An aspartate on a helix of COP9 signalosome complex subunit 8 offered a negative charge in the middle of the nanobody's binding site, with a hydrophobic patch to either side.

The target sequence was: MKLSESVMAQNSVSFQKLQEQCEEQELEAPGGIASPQVYNQLLALYLLHNDLNNARYLWKRIPSAIKSSHSELGGIWEVGQKIWQRDFPGIYTSISAYQWSENIQQIMEAVRDATQQRAFGLVSQAYTSISADDFAAFVGLPVEEAVKGVLEQGWQADSATGMVMPKKPDSAPLSLIPNEQQLARLTDYVAFLEN

The starting nanobody was: DVQLVESGGGLVQAGGSLGLSCAASGTIDDVASMGWYRQAPGKQREMVATSFGNFSKNYADSAKGRFTISRDNAKNTVYLQMNSLKPEDTAVYYCNYRDVPSRRTAYDYWGQGTQVTVSS

Backbone model:
């Protein structure tokens, strides 16, 4: 993704600040119609932050002429549809199948990375066991690679049943992350998947 | 916050090899994305190689077959072994850690960069 040069000079890049910049550009746009680049970035950033309401509101307000003439918007929208259908393989497939522009590529990579990280977190905290095939589908990996990776994470695998068993983090880690942050992640994942 | 420190850059002849390392400090999620990007003068920063924990490794087409990413989660360190270097690989190489928490804004964290120069 091509970020603004001022944002790229920092040691960290806030995707929320990028989203706010796109929102400001839309508000300031002549006639209330932003550029296709602003719409592409904003839609993708709403997906990254799991803000499905604002993604839907944005889709409704984008002029139909812009939607029909800019296929990248449709590609981003398709990824959004997979997210709220909870179609994890579809999320990974739709991201990889489209050749994104420079401005969008890094945001969509972040959406993929967020999906993988959130799926791993859900499985590790919410399941006592899960089939290797299902786990691999959730994290978008070939089954063999997924099993190899979970063994490195201290999980167990049973080749006779094809199941993997998460290592439970019931012992509080000696980390700087408070328990409330861990609970918020789990609660958010459960709410996301149930909605 | 996360801080990233790269090392291992330098001057090398075409066809040579160079190893980069990046040590992360702060709280690191073992399965979050870490990797390497590069930026040549007048060009945009581009992905070179990334990993999702120890599960998957993504390489740019220009890096496939020549570069190898590896990650040591116990040391919070990611490595890039670069072989068969070409003058086109000349760039500043940046370490990246991508933090994408569910209920807060997502961040990309970047190192200061390390210069790699490949002489013909």
């Amino acid at each position: 993704m091509k970020l603004s040069e001022s944002v790229m000079a920092q040691n960290s890049v806030s995707f929320q600040k990028l989203q706010e910049q796109c929102e400001e550009q839309e508000l300031e746009a002549p006639g209330g119609i932003a550029s296709p680049q602003v719409y592409n970035q904003l839609l993708a950033l709403y997906l990254l932050h799991n803000d499905l309401n604002n993604a839907r509101y944005l889709w409704k307000r984008i002029p139909s002429a812009i939607k029909s003439s800019h296929s990248e918007l449709g590609g981003i929208w398709e990824v959004g549809q997979k997210i709220w259908q909870r179609d994890f393989p579809g999320i990974y497939t739709s991201i990889s199948a489209y050749q994104w522009s420079e401005n969008i590529q890094q945001i969509m990579e972040a959406v993929r990375d967020a999906t993988q990280q959130r799926a791993f977190g859900l499985v590790s905290q919410a399941y006592t066991s899960i089939s290797a095939d299902d786990f691999a589908a959730f994290v978008g990996l070939p089954v063999e690679e997924a099993v190899k990776g979970v063994l490195e994470q201290g999980w167990q695998a049973d080749s006779a049943t094809g199941m993997v068993m998460p290592k439970k983090p019931d012992s509080a880690p000696l980390s700087l992350i408070p328990n409330e942050q861990q609970l918020a992640r789990l609660t958010d994942y459960v709410a996301f998947l149930e909605n | 916050d996360v801080q990233l420190v790269e090392s291992g850059g330098g001057l090398v002849q075409a066809g040579g090899s160079l190893g980069l390392s990046c040590a992360a400090s702060g709280t690191i999620d073992d399965v979050a994305s870490m990797g390497w990007y590069r930026q040549a003068p007048g060009k945009q920063r581009e992905m070179v190689a990334t990993s999702f924990g120890n599960f998957s490794k993504n390489y740019a087409d220009s890096a496939k077959g020549r570069f190898t990413i590896s990650r040591d989660n116990a040391k919070n360190t990611v490595y890039l072994q670069m072989n068969s270097l070409k003058p086109e690989d000349t760039a500043v190489y940046y370490c990246n850690y991508r933090d994408v928490p569910s209920r807060r804004t997502a961040y990309d964290y970047w190192g200061q960069g390390t210069q790699v120069t490949v002489s013909s």

All structures here were computer models, and all binding outcomes were predicted from them rather than measured. Numbering runs sequentially along each chain, not by an antibody scheme.

That aspartate, target Asp113, formed a salt bridge with Arg98 in the binder's CDR3 loop. On one side, binder Val31 (CDR1) and Phe55 (CDR2) rested against target Phe120. On the other, binder Ala106 (CDR3) met target Phe15 and Leu48. Each trial edited the best design so far, called the template, and was compared with it.

In trial 1, R98L/D108S was predicted to destabilize the complex greatly. In CDR3, Arg98 had paired with target Asp113, while Asp108 had touched target Phe15 and shared a backbone hydrogen bond with target Val13. The variant could not be placed reliably. Leucine cannot form a salt bridge, a plausible cause, although the edits were not separated.

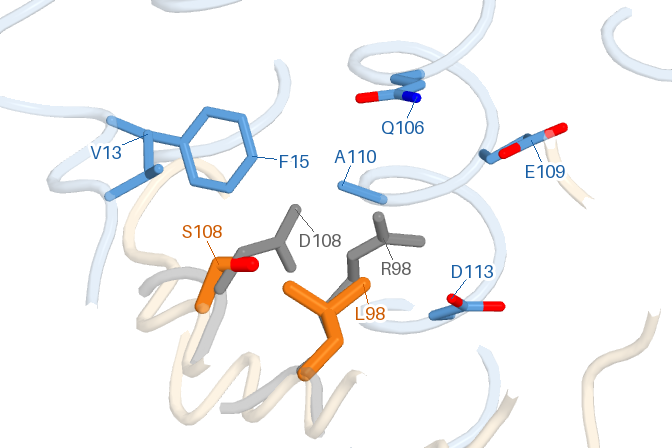
R98L/D108S is overlaid on the template's pose near target Phe15 and Asp113, with old side chains gray, new ones orange and target residues blue. Each close-up shows one of several predicted models, with close polar atoms joined by dashes; only those that persist from model to model count as bonds in the text.

R104G/Y107R, in trial 2, was computed to be strongly favorable and became the template. CDR3 position 104 only grazed target His49, as either arginine or glycine. Binder Tyr107 had lain against target Ser14; arginine kept that contact and also reached target Ser12, making a hydrogen bond. Binder Phe52 gained contact with target Val139. A long, flexible hydrogen-bond donor may suit this serine-containing stretch, but the glycine could also have helped by relaxing the loop.

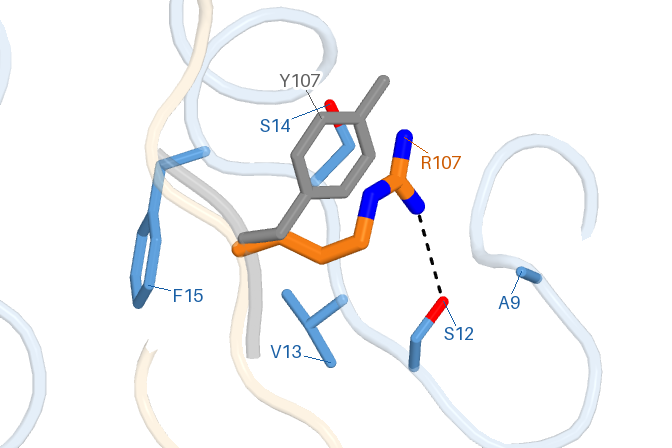
Y107R is shown beside target Ser12, Val13 and Ser14.

Trial 3, D30E/A106V, was predicted to stabilize the complex, and both edits joined the template. In CDR1, Asp30 had no steady partner, and Glu30 merely brushed target Gln153. Binder Val106 retained alanine's packing against target Phe15 and Leu48 and added packing against His49. It kept a backbone hydrogen bond to that histidine but lost the one to Phe15.

Elsewhere, binder Arg45 gained a backbone hydrogen bond to target Gln106, binder Val100 met target Arg118, and binder Tyr37 lost a hydrogen bond to target Glu109. Valine's extra methyl groups may have filled the hydrophobic patch better, though neither edit was tested alone.

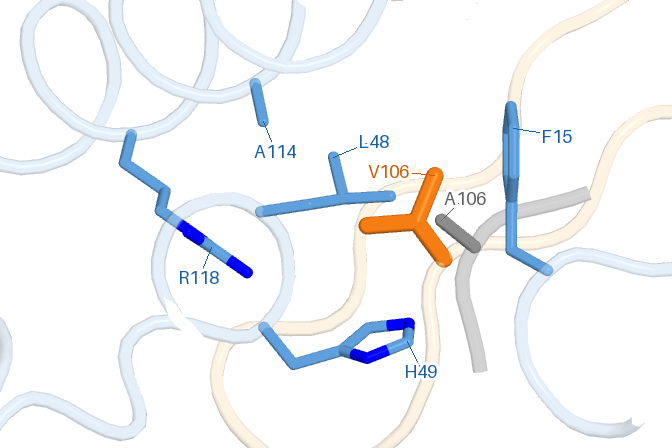
A106V is shown among target Phe15, Leu48 and His49.

With V31L/R98S in trial 4, predicted stability was essentially unchanged, and the template was kept. Binder Val31 had contacted target Phe120, but Leu31 lay against target Arg56, Tyr57 and Lys60. Binder position 98 left target Asp113 and, as serine, hydrogen-bonded to target Trp84. The nanobody had adopted a different pose, so the tie did not show that arginine was dispensable at the original site.

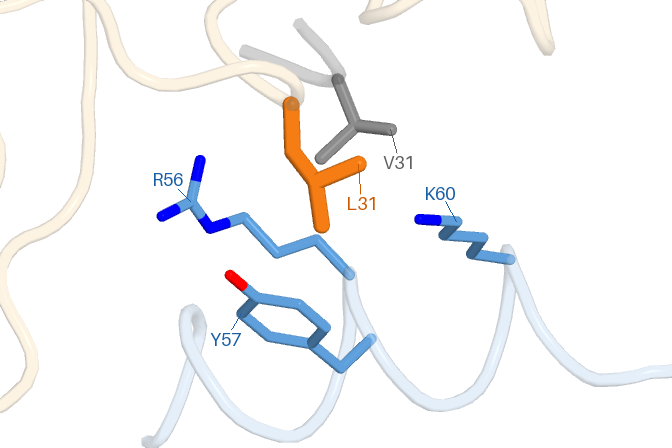
V31L appears near target Arg56, Tyr57 and Lys60, with the old binder overlaid on the new pose.

F55Q/R98L was computed to be highly unfavorable in trial 5. Binder Phe55 had nestled among target Phe120, Leu141, Gly149, Val150 and Gln153. No dependable pose emerged for the variant. The edits put a polar group where the surface was mostly hydrophobic and removed the charge facing target Asp113, and either could have been costly.

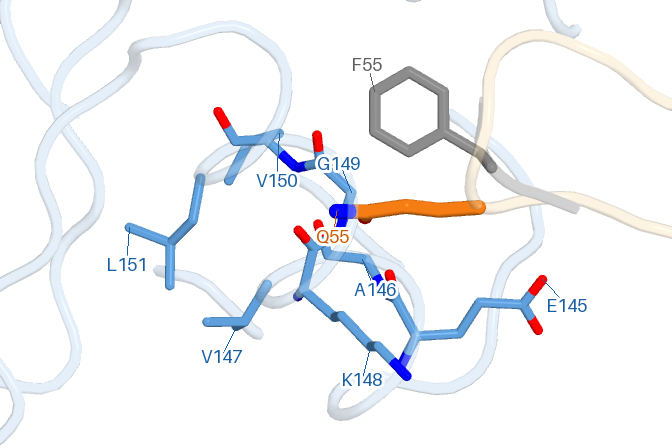
F55Q is overlaid on the template's pose near target Ala146, Gly149 and Val150.

Trial 6 made F55W/R98Q, which was predicted to destabilize the complex severely. The model was too uncertain to assign new contacts. Tryptophan kept an aromatic ring for the target's Phe120 patch but added bulk, while glutamine could offer target Asp113 hydrogen bonds but no charge. With both changed, tryptophan's own effect remained unknown.

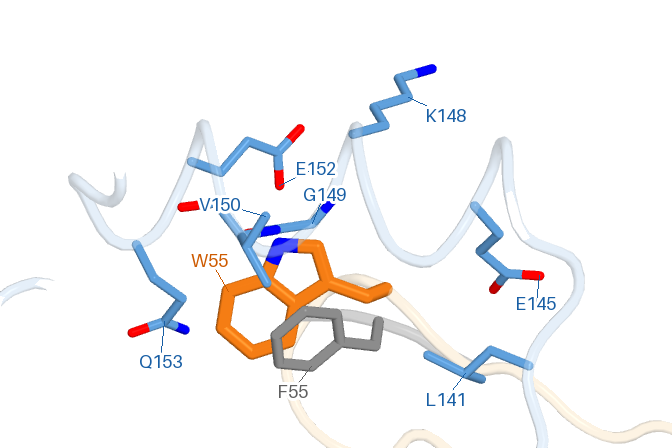
F55W is overlaid on the template's pose beside target Leu141, Val150 and Gln153.

For F55Y/N58P, trial 7, the computed effect was very unfavorable. In CDR2, Phe55 had occupied the hydrophobic patch, whereas Asn58 had only skimmed target Arg112. The variant found no convincing pose. Tyrosine's hydroxyl may have been hard to bury, or proline may have distorted the binder's backbone.

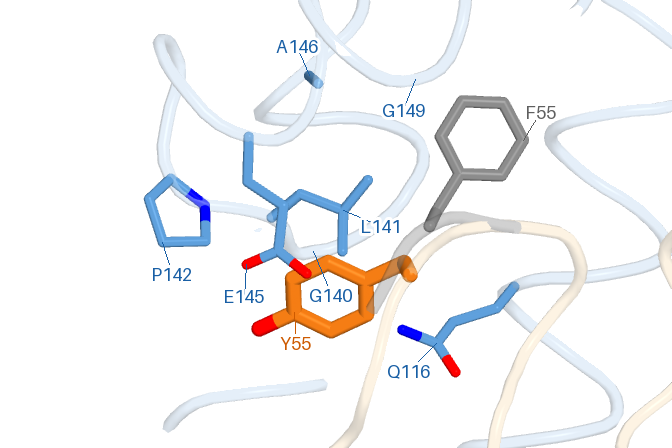
F55Y is overlaid on the template's pose near target Leu141, Glu145 and Ala146.

A large destabilization was predicted for N58W/R98W in trial 8. Bulky rings replaced both the light contact with target Arg112 and the salt bridge to target Asp113, and the binder's placement became uncertain. Lost charge pairing and crowding were both possible explanations.

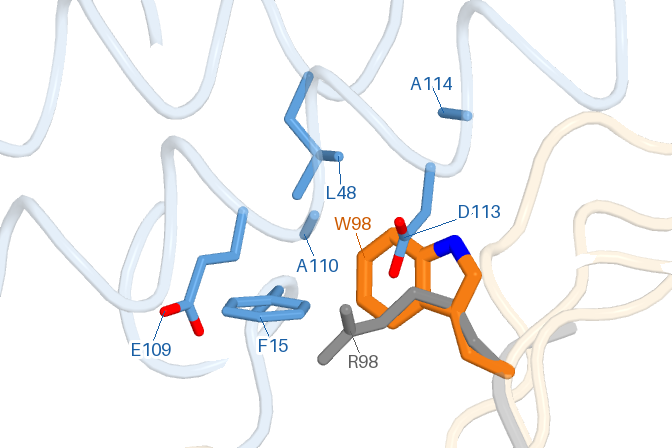
R98W is overlaid on the template's pose beside target Ala110, Asp113 and Ala114.

Trial 9, S33K/F55Y, was computed to be strongly unfavorable. In CDR1, Ser33 had hydrogen-bonded to target Asp113, and Lys33 formed a salt bridge instead. Binder Tyr55 kept target Phe120, Val150 and Gln153 and reached Trp155, but lost Leu141 and Gly149. Binder Lys57 gained a salt bridge to target Glu152, while the contacts that binder Arg45 and Val100 had acquired in trial 3 disappeared. The extra charge pairs apparently could not make up for a disturbed fit.

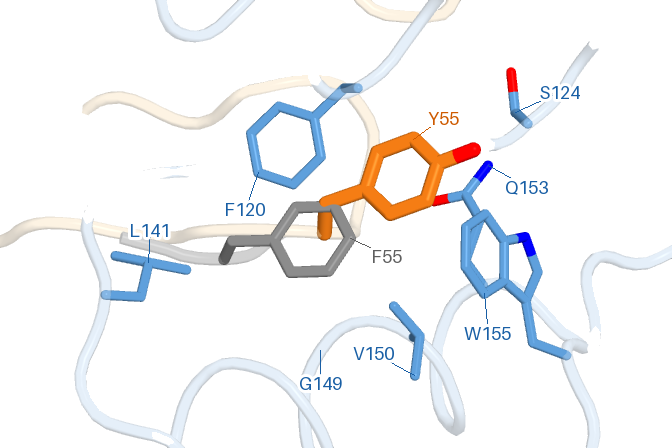
F55Y is shown with target Phe120, Leu141, Val150 and Trp155.

In trial 10, S56L/P101Q was predicted to destabilize the complex sharply. Ser56 in CDR2 had lightly touched target Gln116, Leu141 and Glu145, and Pro101 in CDR3 had just reached target Arg118. The variant had no trustworthy pose, and such faint contacts did not explain the loss. Proline may have been holding its loop in shape.

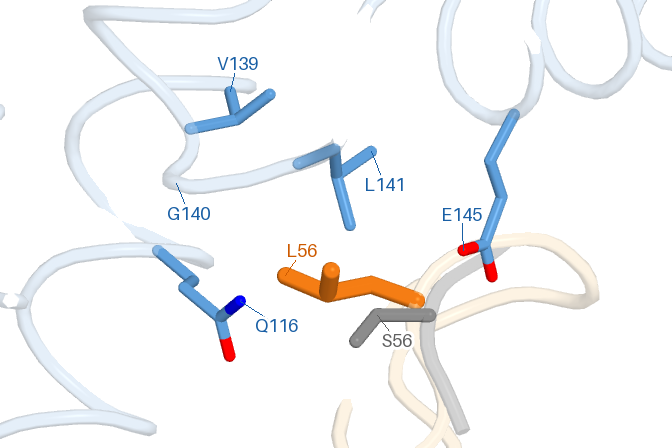
S56L is overlaid on the template's pose near target Gln116, Leu141 and Glu145.

A32Y/N58E followed in trial 11 and was computed to be very unfavorable. CDR1 position 32 grazed target Gln117 before and after. Binder Glu58 turned a marginal contact with target Arg112 into a salt bridge, but binder Ser33 and Arg98 both lost packing against target Asp113. A gain at the rim may have been outweighed by loosening at the center.

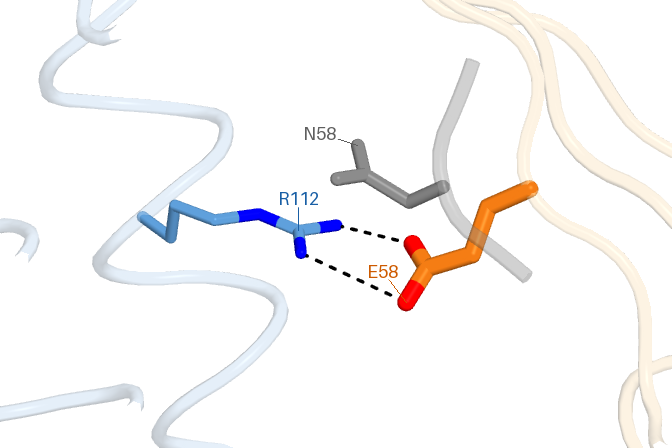
N58E is shown beside target Arg112.

Trial 12 introduced A32G/N54G and was predicted to destabilize the complex greatly. Binder position 32 still brushed target Gln117, while position 54 in CDR2 kept a faint contact with target Gln153 and lost one with Glu152. Binder Lys57 paired with that glutamate, but packing was lost between binder Ser33 and target Asp113, and between binder Phe55 and target Leu141. The glycines may have made the loops too flexible to position their neighbors.

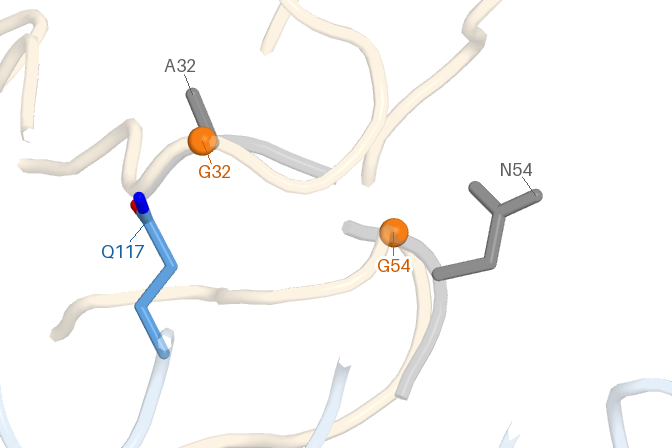
A32G/N54G appears with target Gln117, with the old binder overlaid on the new pose.

The computed outcome of T50D/S56Q, trial 13, was highly unfavorable. In CDR2, Thr50 had made no lasting target contact and Ser56 only glancing ones, and the variant could not be positioned with confidence. The contacts offered no explanation, though a new charge at the loop's base might have disturbed the binder itself.

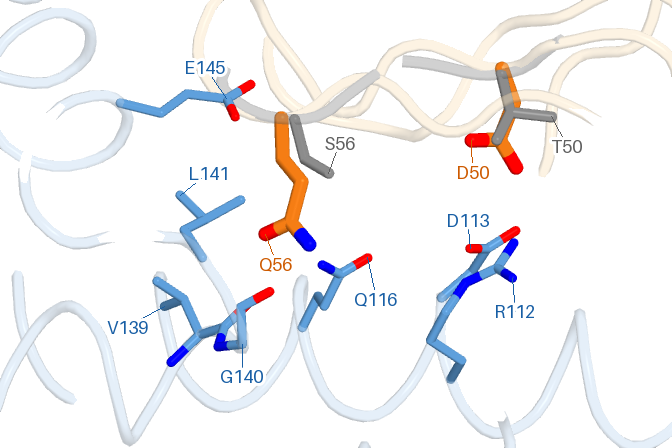
T50D/S56Q is overlaid on the template's pose near target Arg112, Asp113 and Gln116.

E30N/R98N, in trial 14, was predicted to destabilize the complex severely. Binder position 30 stayed on the fringe of target Gln153. Where binder Arg98 had engaged target Ala110 and Asp113, asparagine made a backbone hydrogen bond to target Gln117. The pose shifted, bringing the binder's framework against target Asn11 and separating binder Thr105 and Val106 from target Gln16 and Phe15, respectively. This was consistent with the salt bridge anchoring the original pose.

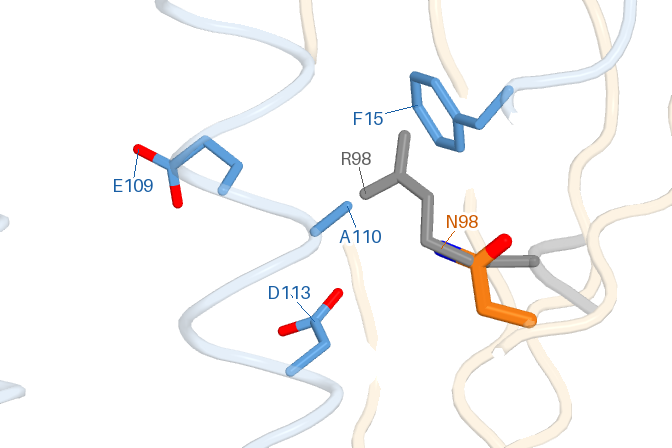
R98N is shown with target Phe15, Ala110 and Asp113.

In trial 15, V31L/T105G was computed to be strongly unfavorable. Binder Leu31 kept valine's contact with target Phe120 and added Gln153. In CDR3, Thr105 had packed against target Gln16 and His49, which glycine scarcely reached. The pose shifted, and binder Ser33 lost its hold on target Asp113. Either added bulk in CDR1 or lost support in CDR3 could have moved the binder.

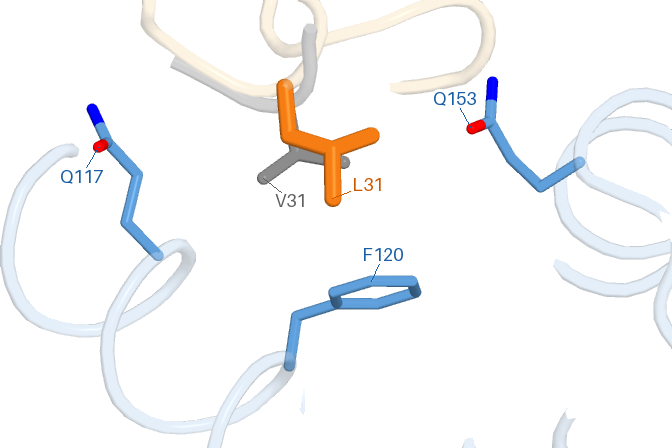
V31L is shown among target Gln117, Phe120 and Gln153.

The best design overall came from trial 3 and carried D30E/R104G/A106V/Y107R. Its interface was modeled with confidence, and its complex was predicted to be far more stable than the starting one.

Its sequence was: DVQLVESGGGLVQAGGSLGLSCAASGTIDEVASMGWYRQAPGKQREMVATSFGNFSKNYADSAKGRFTISRDNAKNTVYLQMNSLKPEDTAVYYCNYRDVPSRGTVRDYWGQGTQVTVSS

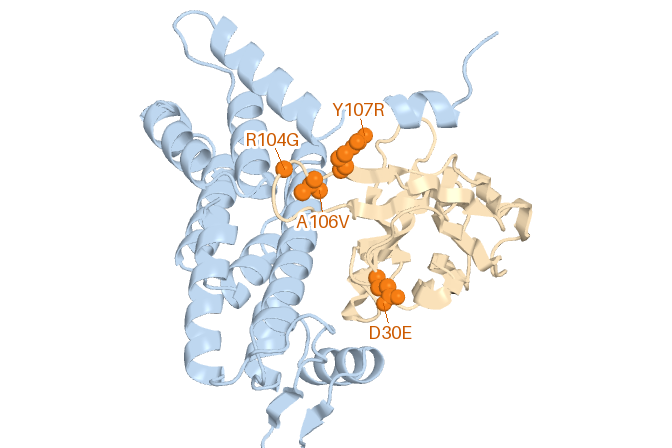
The whole final complex is shown with the target pale blue, the binder pale orange and the side chains that differ from the start as orange spheres.

Against this target, the predictions favored a binder that met target Asp113 with a long, positive side chain at position 98 and a small hydrogen-bonding one at 33. They favored hydrophobic packing on both flanks, with binder Val31, Phe52 and Phe55 around target Phe120, and binder Val106 against target Phe15, Leu48 and His49, supported by binder Thr105. The binder's Gly104 and Arg107 were favored as a pair, as were Glu30 and Val106, although Arg107 was not among the final model's main contacts.

Because edits always came in pairs, preferences at single positions remained inferences. Still, every variant lacking binder Arg98 lost or changed the pose, and every variant lacking Phe55 was computed to be much less favorable. The predictions also argued against treating lightly contacting CDR2 residues as free to change, and against adding salt bridges at the expense of the existing fit around target Asp113 and Phe120.